User: The target is the bacterial UPF0102 protein HRbin30_01740: MRRKATSAATGAVGEAIACRFLESRGYRVIDRNVFCRAGELDLVAWQGDTLVFVEVKTRTSEGLRATVESVHPGKQRRLLRAAEAYLARAGLCPRETRFDVVIVTGVGEETSCTLIIGAFEDRH
The starting minibinder, 63 residues long, is: MKRLIINQIIRNGLVTVEIYEADKPEDKKRITLPLEPGEGKIQYRDRTYKIISEDGEVSIEEV

The two are predicted to dock like this:
């Protein structure tokens, strides 16, 4: 009831804000909250011919750490596997793929959005 | 460029846009605009970004 809405609602609000922010940057979001055996993908979007997998992080004003965190290597591997599964299932062959991070930080009516383009690389 | 960071901060009727590489935060470029209709530009390295503010919405486009 009341308690179930707080966590899920906060995540959903953060993802909606991230979608609007990405679309204002020319991304076209095509999928959300994709569940695969290998893991979850938060957002999937086109930016031109690049298919971008976007991890969304939501933070309160108390824990502003938007610019310092890297994606942990274990999480990177899970995201790579989830992206592979997504491409195979959707039958997509994009020219390029990329992994971005959006950090949404809220302070009531004041907000910040941080986009980290190419948050981690596959090998050269 | 490994990680490019674009930071959009909306506060007190203003929008601040910052652009930098994660590895070189000291090279940050910044602009602050009101949320009323207007536009601005940020030049970061060999890239130019146009910032457009309209009706409380902000867009950032590489040109």
Where do they meet?

Model: In the model, the binder's first strand pairs with target strand residues T111 to I117, and its sixth strand lies against target helix residues S24 and R25. Target L64, R65 and V68 sit on another helix nearby. Every structure and binding outcome here is a prediction, with no experimental measurement behind it.

User: Each trial alters the binder's parent sequence, the best design so far. First come I10E and I60L. I10 pairs backbones with target T111, while I60 rests on target R25 and forms a backbone hydrogen bond with it. Is the variant a stronger or weaker predicted binder?

Model: A much weaker one, with no reliable bound arrangement. Both strands change at the interface, so either substitution could be responsible.

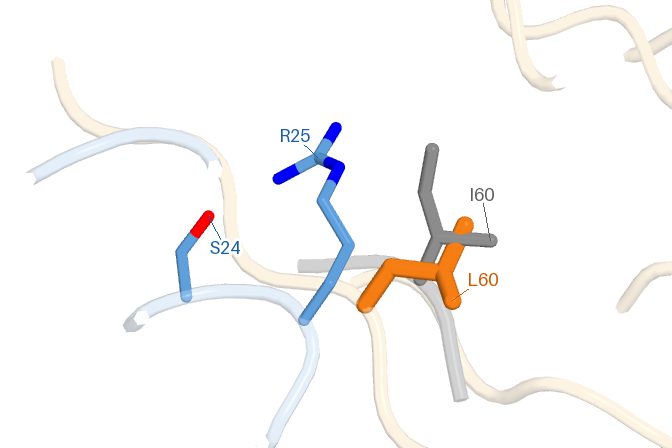
I60L beside target S24 and R25, with the old side chain gray, the new one orange and target residues blue. Here and below, any dashes link polar atoms that lie close in one sampled model; some don't hold up in repeat predictions, and the text doesn't count them.

User: Next are A22L and I60M. Loop residue A22 has no lasting target contact, and I60 lies on target R25. Should this pair be avoided?

Model: No, it greatly boosts predicted binding and becomes the parent sequence. L22 reaches target V68, while M60 stays on R25 and pairs backbones with S24. The longer leucine plausibly covers a hydrophobic surface that alanine cannot reach, though methionine may contribute too.

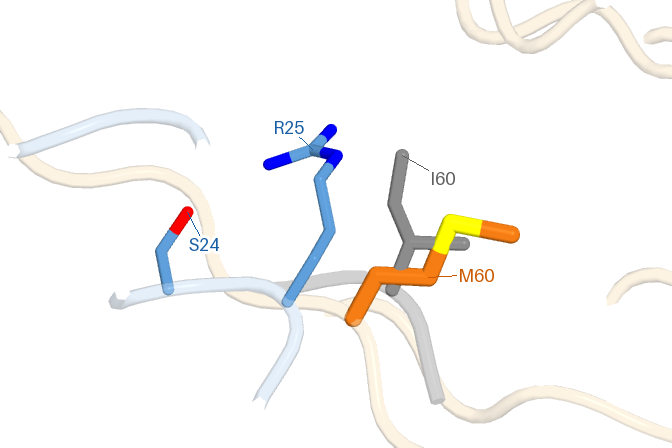
I60M beside target S24 and R25.

User: Consider Y20L and L22K. Y20, on the second strand, grazes target L64, and L22 sits against target V68. Is modelled binding lower or higher?

Model: Far lower. L20 loses touch with the target and K22 only brushes T67 and V68, although binder R3 gains a hydrogen bond to the target A119 backbone. A charged lysine probably suits this hydrophobic patch poorly.

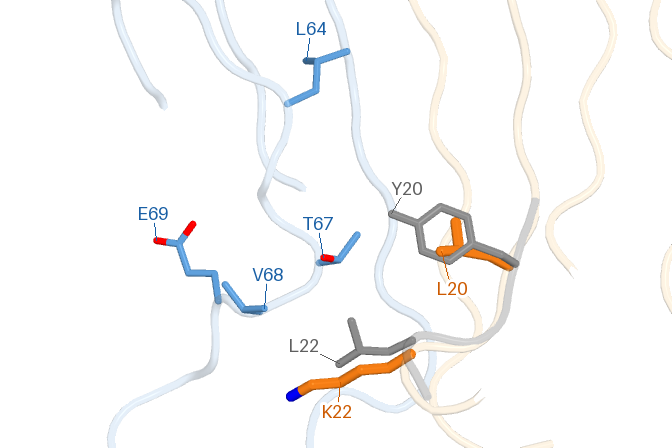
L22K and Y20L with target L64, T67, V68 and E69.

User: I9 lightly touches target T111 and S112, and loop residue N12 skims target E110. Would I9V with N12Q count as affinity-maturing?

Model: No, predicted affinity erodes. V9 keeps the same faint contacts and Q12 has no persistent partner. Such small differences do not readily explain the decline.

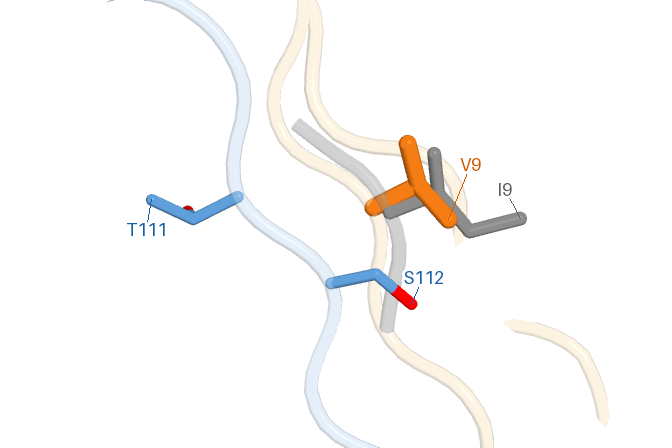
I9V beside target T111 and S112.

User: N7 hydrogen-bonds to target S112 and T114, and R11 lies against target E110 in a salt bridge. Up, down or flat for predicted binding with N7L and R11Y?

Model: Sharply down, and the model settles on no convincing complex. Leucine cannot make side-chain hydrogen bonds and tyrosine lacks arginine's charge, so either loss might matter.

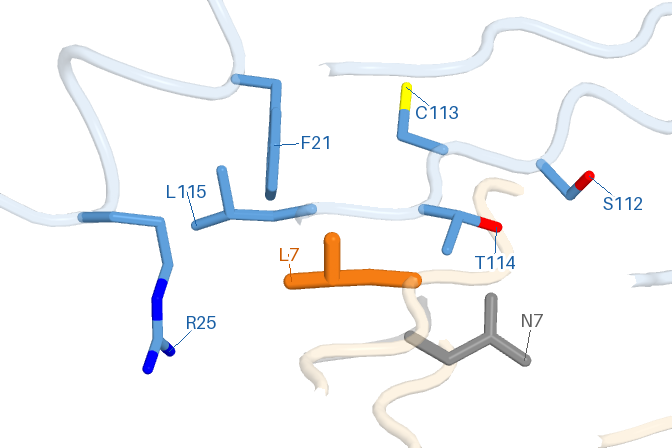
N7L with target F21, R25 and S112 to L115.

User: Now Q8E and L22A. Q8 rests on target F21, hydrogen-bonds to R25 and pairs backbones with C113, while L22 contacts target V68. Tighter or looser in the model?

Model: Looser. E8 keeps F21 and C113 and forms a salt bridge with R25, but A22 loses V68. Binder R3, I5 and I9 gain packing on target I116, V68 and S112, respectively. These gains may not repay the loss of leucine, or glutamate may itself be a liability.

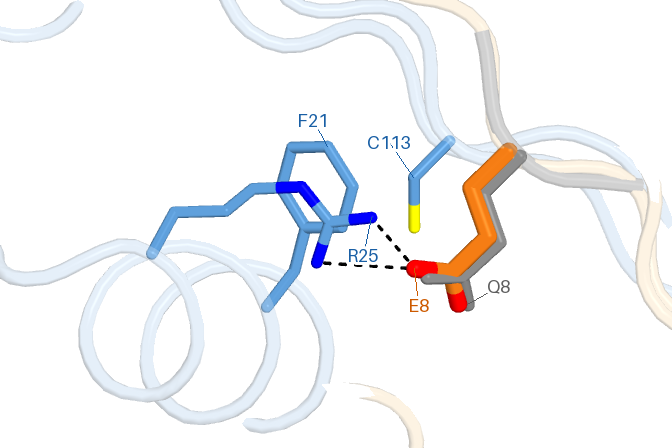
Q8E with target F21, R25 and C113.

User: Take Q8L and R11K. Q8 engages target F21, R25 and C113, and R11 is salt-bridged to target E110. A stronger or weaker predicted binder?

Model: Much weaker, with no dependable placement on the target. Lysine keeps the positive charge, so I suspect leucine's inability to hydrogen-bond with R25, but this pair cannot separate the effects.

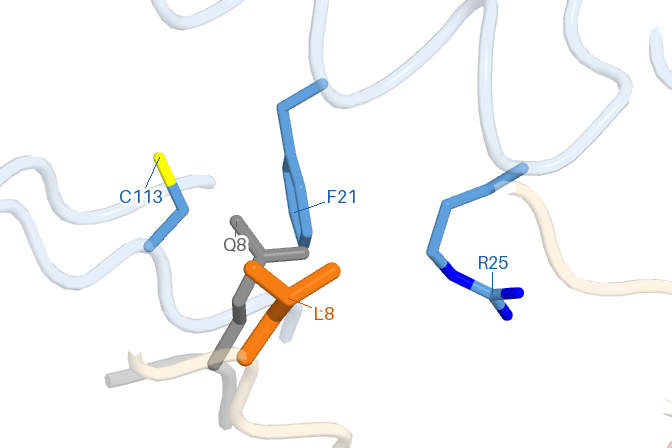
Q8L with target F21, R25 and C113.

User: What about Q8K and L22F, where Q8 has those same partners and L22 lies on target V68? Should they be avoided?

Model: As a pair, yes: computed binding drops steeply. F22 contacts target R65 and V68, and K8 retains F21 and C113. However, the hydrogen bonds to R25 from position 8 and from the backbone of binder V58 disappear. Placing lysine beside a positive arginine is a plausible cause.

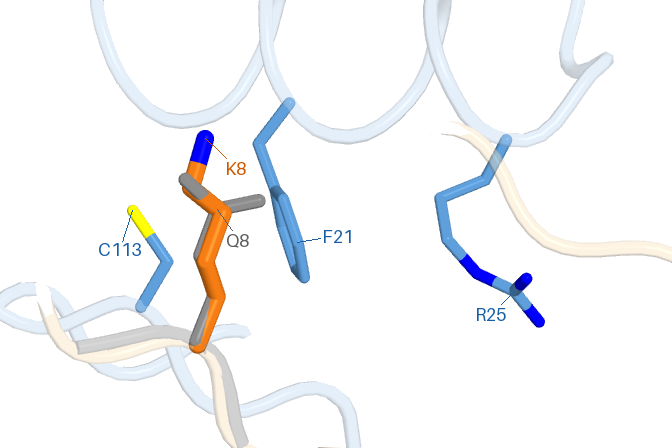
Q8K with target F21, R25 and C113.

User: N7 hydrogen-bonds to target S112 and T114, while I42, on the fourth strand, has no regular target partner. Is predicted binding lower or higher after N7K and I42L?

Model: Essentially the same, and the parent sequence stays. K7 leans on T114 without those bonds, and L42 remains out of contact. Asparagine's hydrogen bonds therefore seem dispensable.

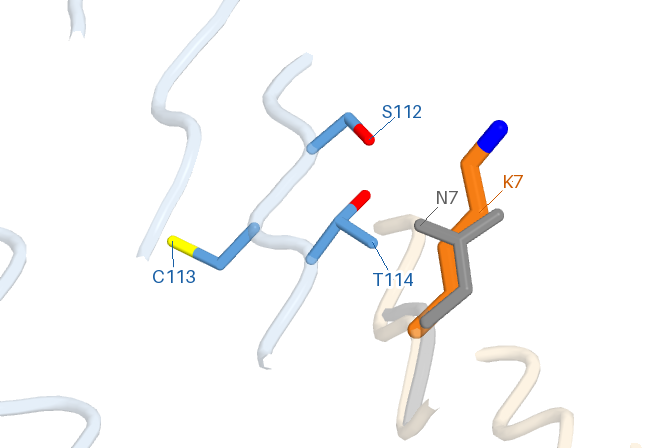
N7K beside target S112, C113 and T114.

User: I5 nestles against target L64 and I116, and Y20 grazes L64. Would I5E with Y20W mature affinity?

Model: No, expected affinity erodes severely, and no credible complex emerges. Burying a charge among hydrophobic residues is probably costly, and the bulky tryptophan could add crowding.

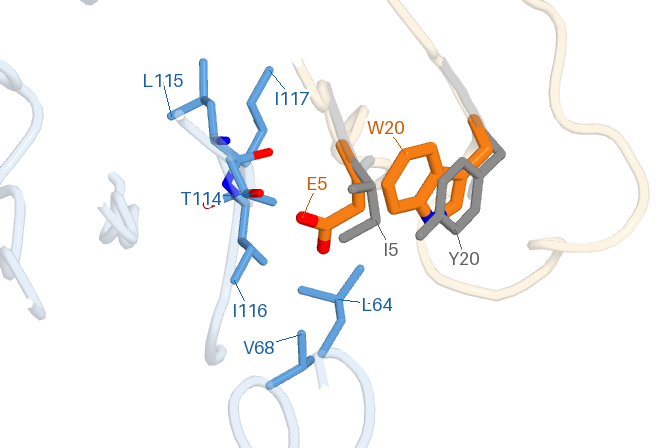
I5E and Y20W, overlaid on the parent's pose, with target L64, V68 and T114 to I117.

User: Next come R3K and Q8K. Loop residue R3 lies on target A119, and Q8 contacts target F21, R25 and C113. Is modelled binding up, down or flat?

Model: Far down, with the binder's position left uncertain. Both Q8K variants fare badly, consistent with repulsion from R25, though R3K may share the blame.

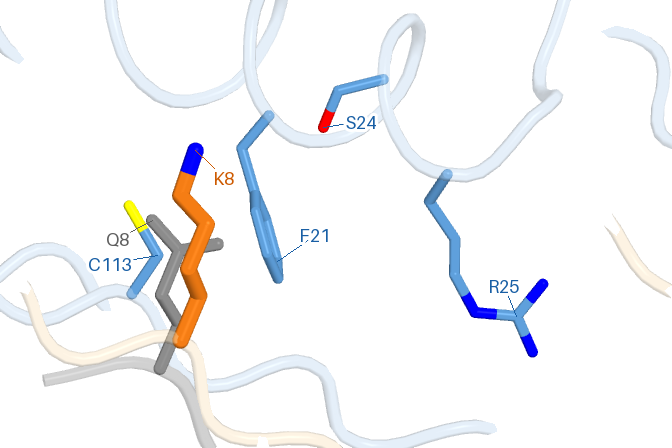
Q8K with target F21, S24, R25 and C113.

User: Now I5T and L22F. I5 touches target L64 and I116, and L22 touches V68. Tighter or looser, as predicted?

Model: Tighter, making this the parent sequence. F22 spreads across target L64, R65, V68 and I116, with a backbone hydrogen bond to R65. T5 keeps only I116. Binder R3 gains packing on I116, while L4 loses its packing on I117. The ring seems to fill the patch, perhaps using room freed by threonine, which suggests that Q8K drives the earlier L22F pair's decline.

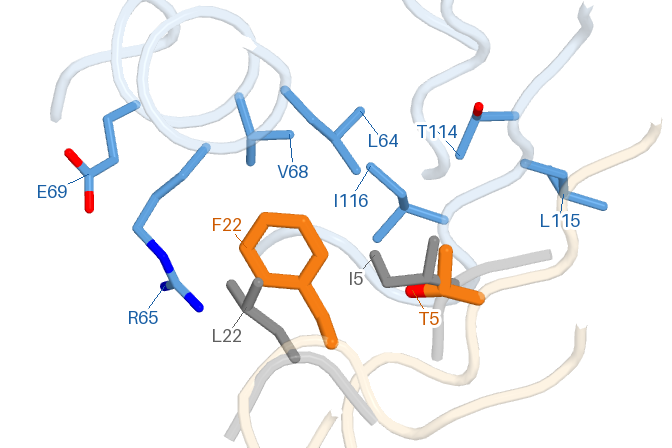
L22F and I5T with target L64, R65, V68, E69 and T114 to I116.

User: R3 rests on target I116 and A119, hydrogen-bonds to the A119 backbone and sits near the like-charged R65. V58 makes backbone hydrogen bonds with target S24 and R25. Do R3V and V58L give a stronger or weaker predicted binder?

Model: A far weaker one, lacking any well-defined docking. Any relief from charge repulsion is apparently outweighed, perhaps by losing arginine's reach or valine's preference for strands.

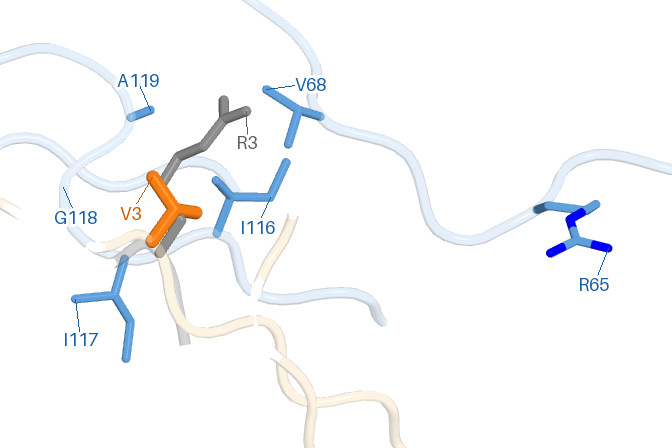
R3V with target R65, V68 and I116 to A119.

User: Q8 still engages target F21, R25 and C113, and F22 covers target L64, R65, V68 and I116. Should Q8E with F22M be avoided?

Model: Yes, predicted binding falls heavily and no trustworthy arrangement remains. Flexible methionine may cover less than the ring does, but glutamate at position 8 is also a suspect.

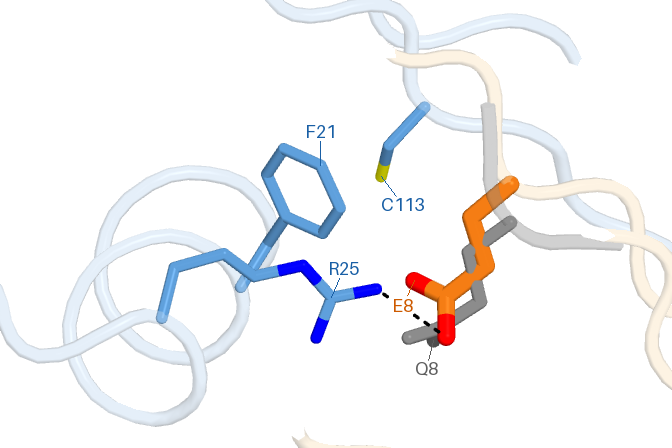
Q8E with target F21, R25 and C113.

User: On the sixth strand, S59 just brushes target S24 and R25, and E61 has no consistent contact. Is computed binding lower or higher after S59F and E61R?

Model: Higher, and both enter the parent sequence. F59 settles against S24, and R61 hydrogen-bonds to the S24 backbone. These larger side chains may grip the helix end better, though their separate contributions are unknown.

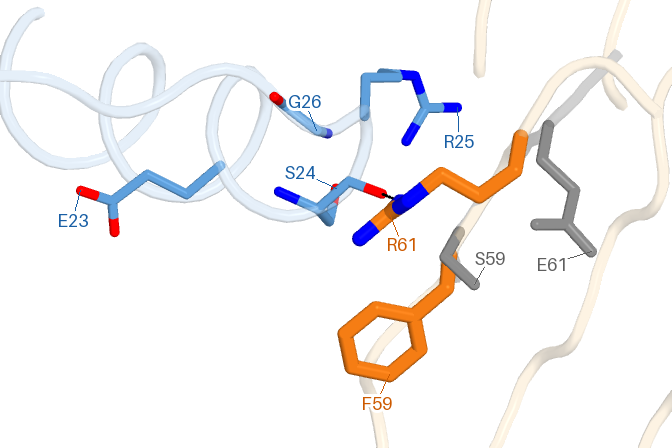
E61R and S59F beside target E23, S24, R25 and G26.

User: M1 makes no lasting target contact, while F22 spans target L64, R65, V68 and I116. Would M1H with F22L be affinity-maturing?

Model: No, predicted affinity erodes greatly, despite a salt bridge gained between binder E57 and target R20. H1 stays out of contact, and L22 only skims R65, V68 and I116. Losing the ring is the likeliest cause.

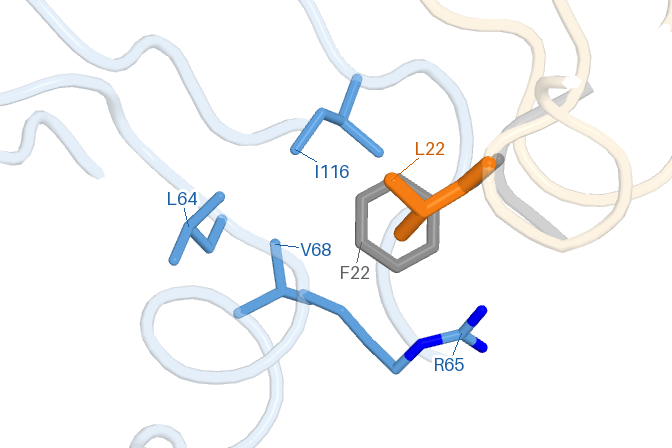
F22L with target L64, R65, V68 and I116.

User: T5 lies on target I116, and N7 hydrogen-bonds to target T114. Up, down or flat for modelled binding with T5V and N7Q?

Model: Flat, so neither is carried forward. V5 adds target V68, and Q7 adds a hydrogen bond to R65. Binder I9 gains L64 and R65. R3 shifts away from R65 and I116 to bond with target S70, and I6 loses its packing on L115. Gains and losses appear to cancel.

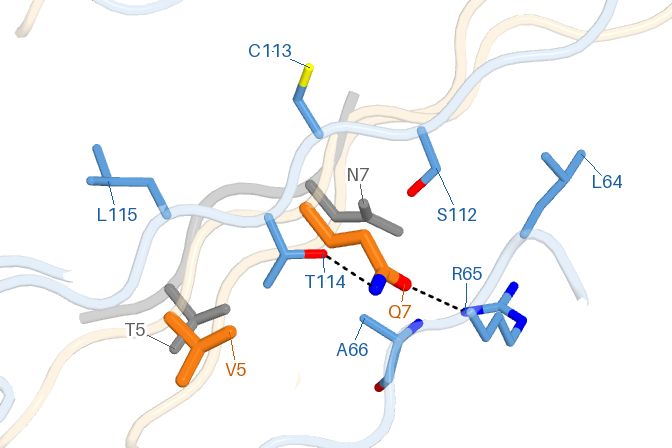
N7Q and T5V with target L64 to A66 and S112 to L115.

User: N12 lightly touches target E109, and Y20 grazes target L64. Tighter or looser predicted binding after N12K and Y20F?

Model: Neither, really, and the parent sequence stands. K12 finds no stable partner and F20 still grazes L64, while binder I6 and I9 lose packing on target L115 and E110. The tyrosine hydroxyl seems to add little.

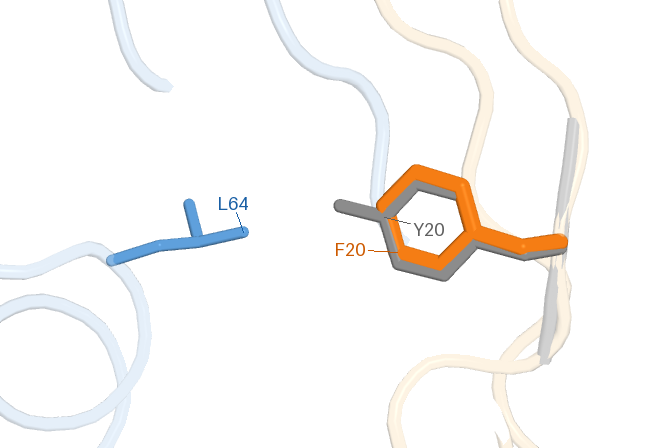
Y20F beside target L64.

User: I10 pairs backbones with target T111, while M60 does so with S24 and rests on R25. Do I10H and M60Y make a stronger or weaker predicted binder?

Model: A much weaker one, with no reliable bound structure. Isoleucine may help hold the strand's shape, or tyrosine may fit poorly at R25. Both trials replacing I10 also alter position 60, leaving the cause open.

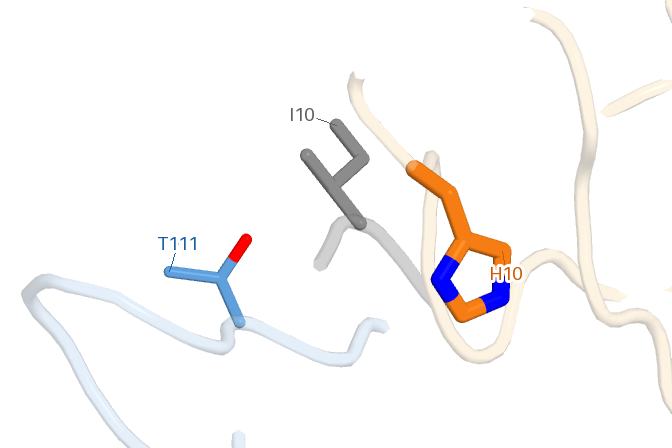
I10H, overlaid on the parent's pose, beside target T111.

User: Which design comes out best overall?

Model: The one carrying I5T, A22F, S59F, I60M and E61R, which has a confidently modelled interface and is predicted to bind far better than the start: MKRLTINQIIRNGLVTVEIYEFDKPEDKKRITLPLEPGEGKIQYRDRTYKIISEDGEVFMREV

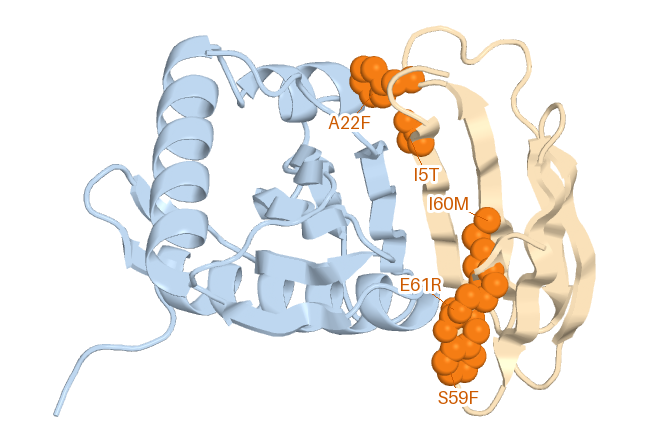
The whole final complex, with the target pale blue, the binder pale orange and side chains that differ from the start as orange spheres.

User: What does this target want from a binder?

Model: The predictions favor a strand whose positions 4, 6, 8 and 10 pair backbones with target I117, L115, C113 and T111. Position 8 does best as glutamine, neutral yet able to hydrogen-bond with target R25 while lying on F21. Position 22 favors phenylalanine over the patch formed by target L64, R65, V68 and I116, with an uncharged threonine or valine at 5. Against target S24 and R25, the favored set is V58, F59, M60 and R61.

Position 7 tolerates asparagine, glutamine or lysine, and position 20 accepts tyrosine or phenylalanine. The predictions argue against charges at 5 or 22, shrinking F22, and replacing Q8. Keeping R3, I10 and R11 also looks prudent. Because every trial pairs substitutions, these single-position preferences remain inferences.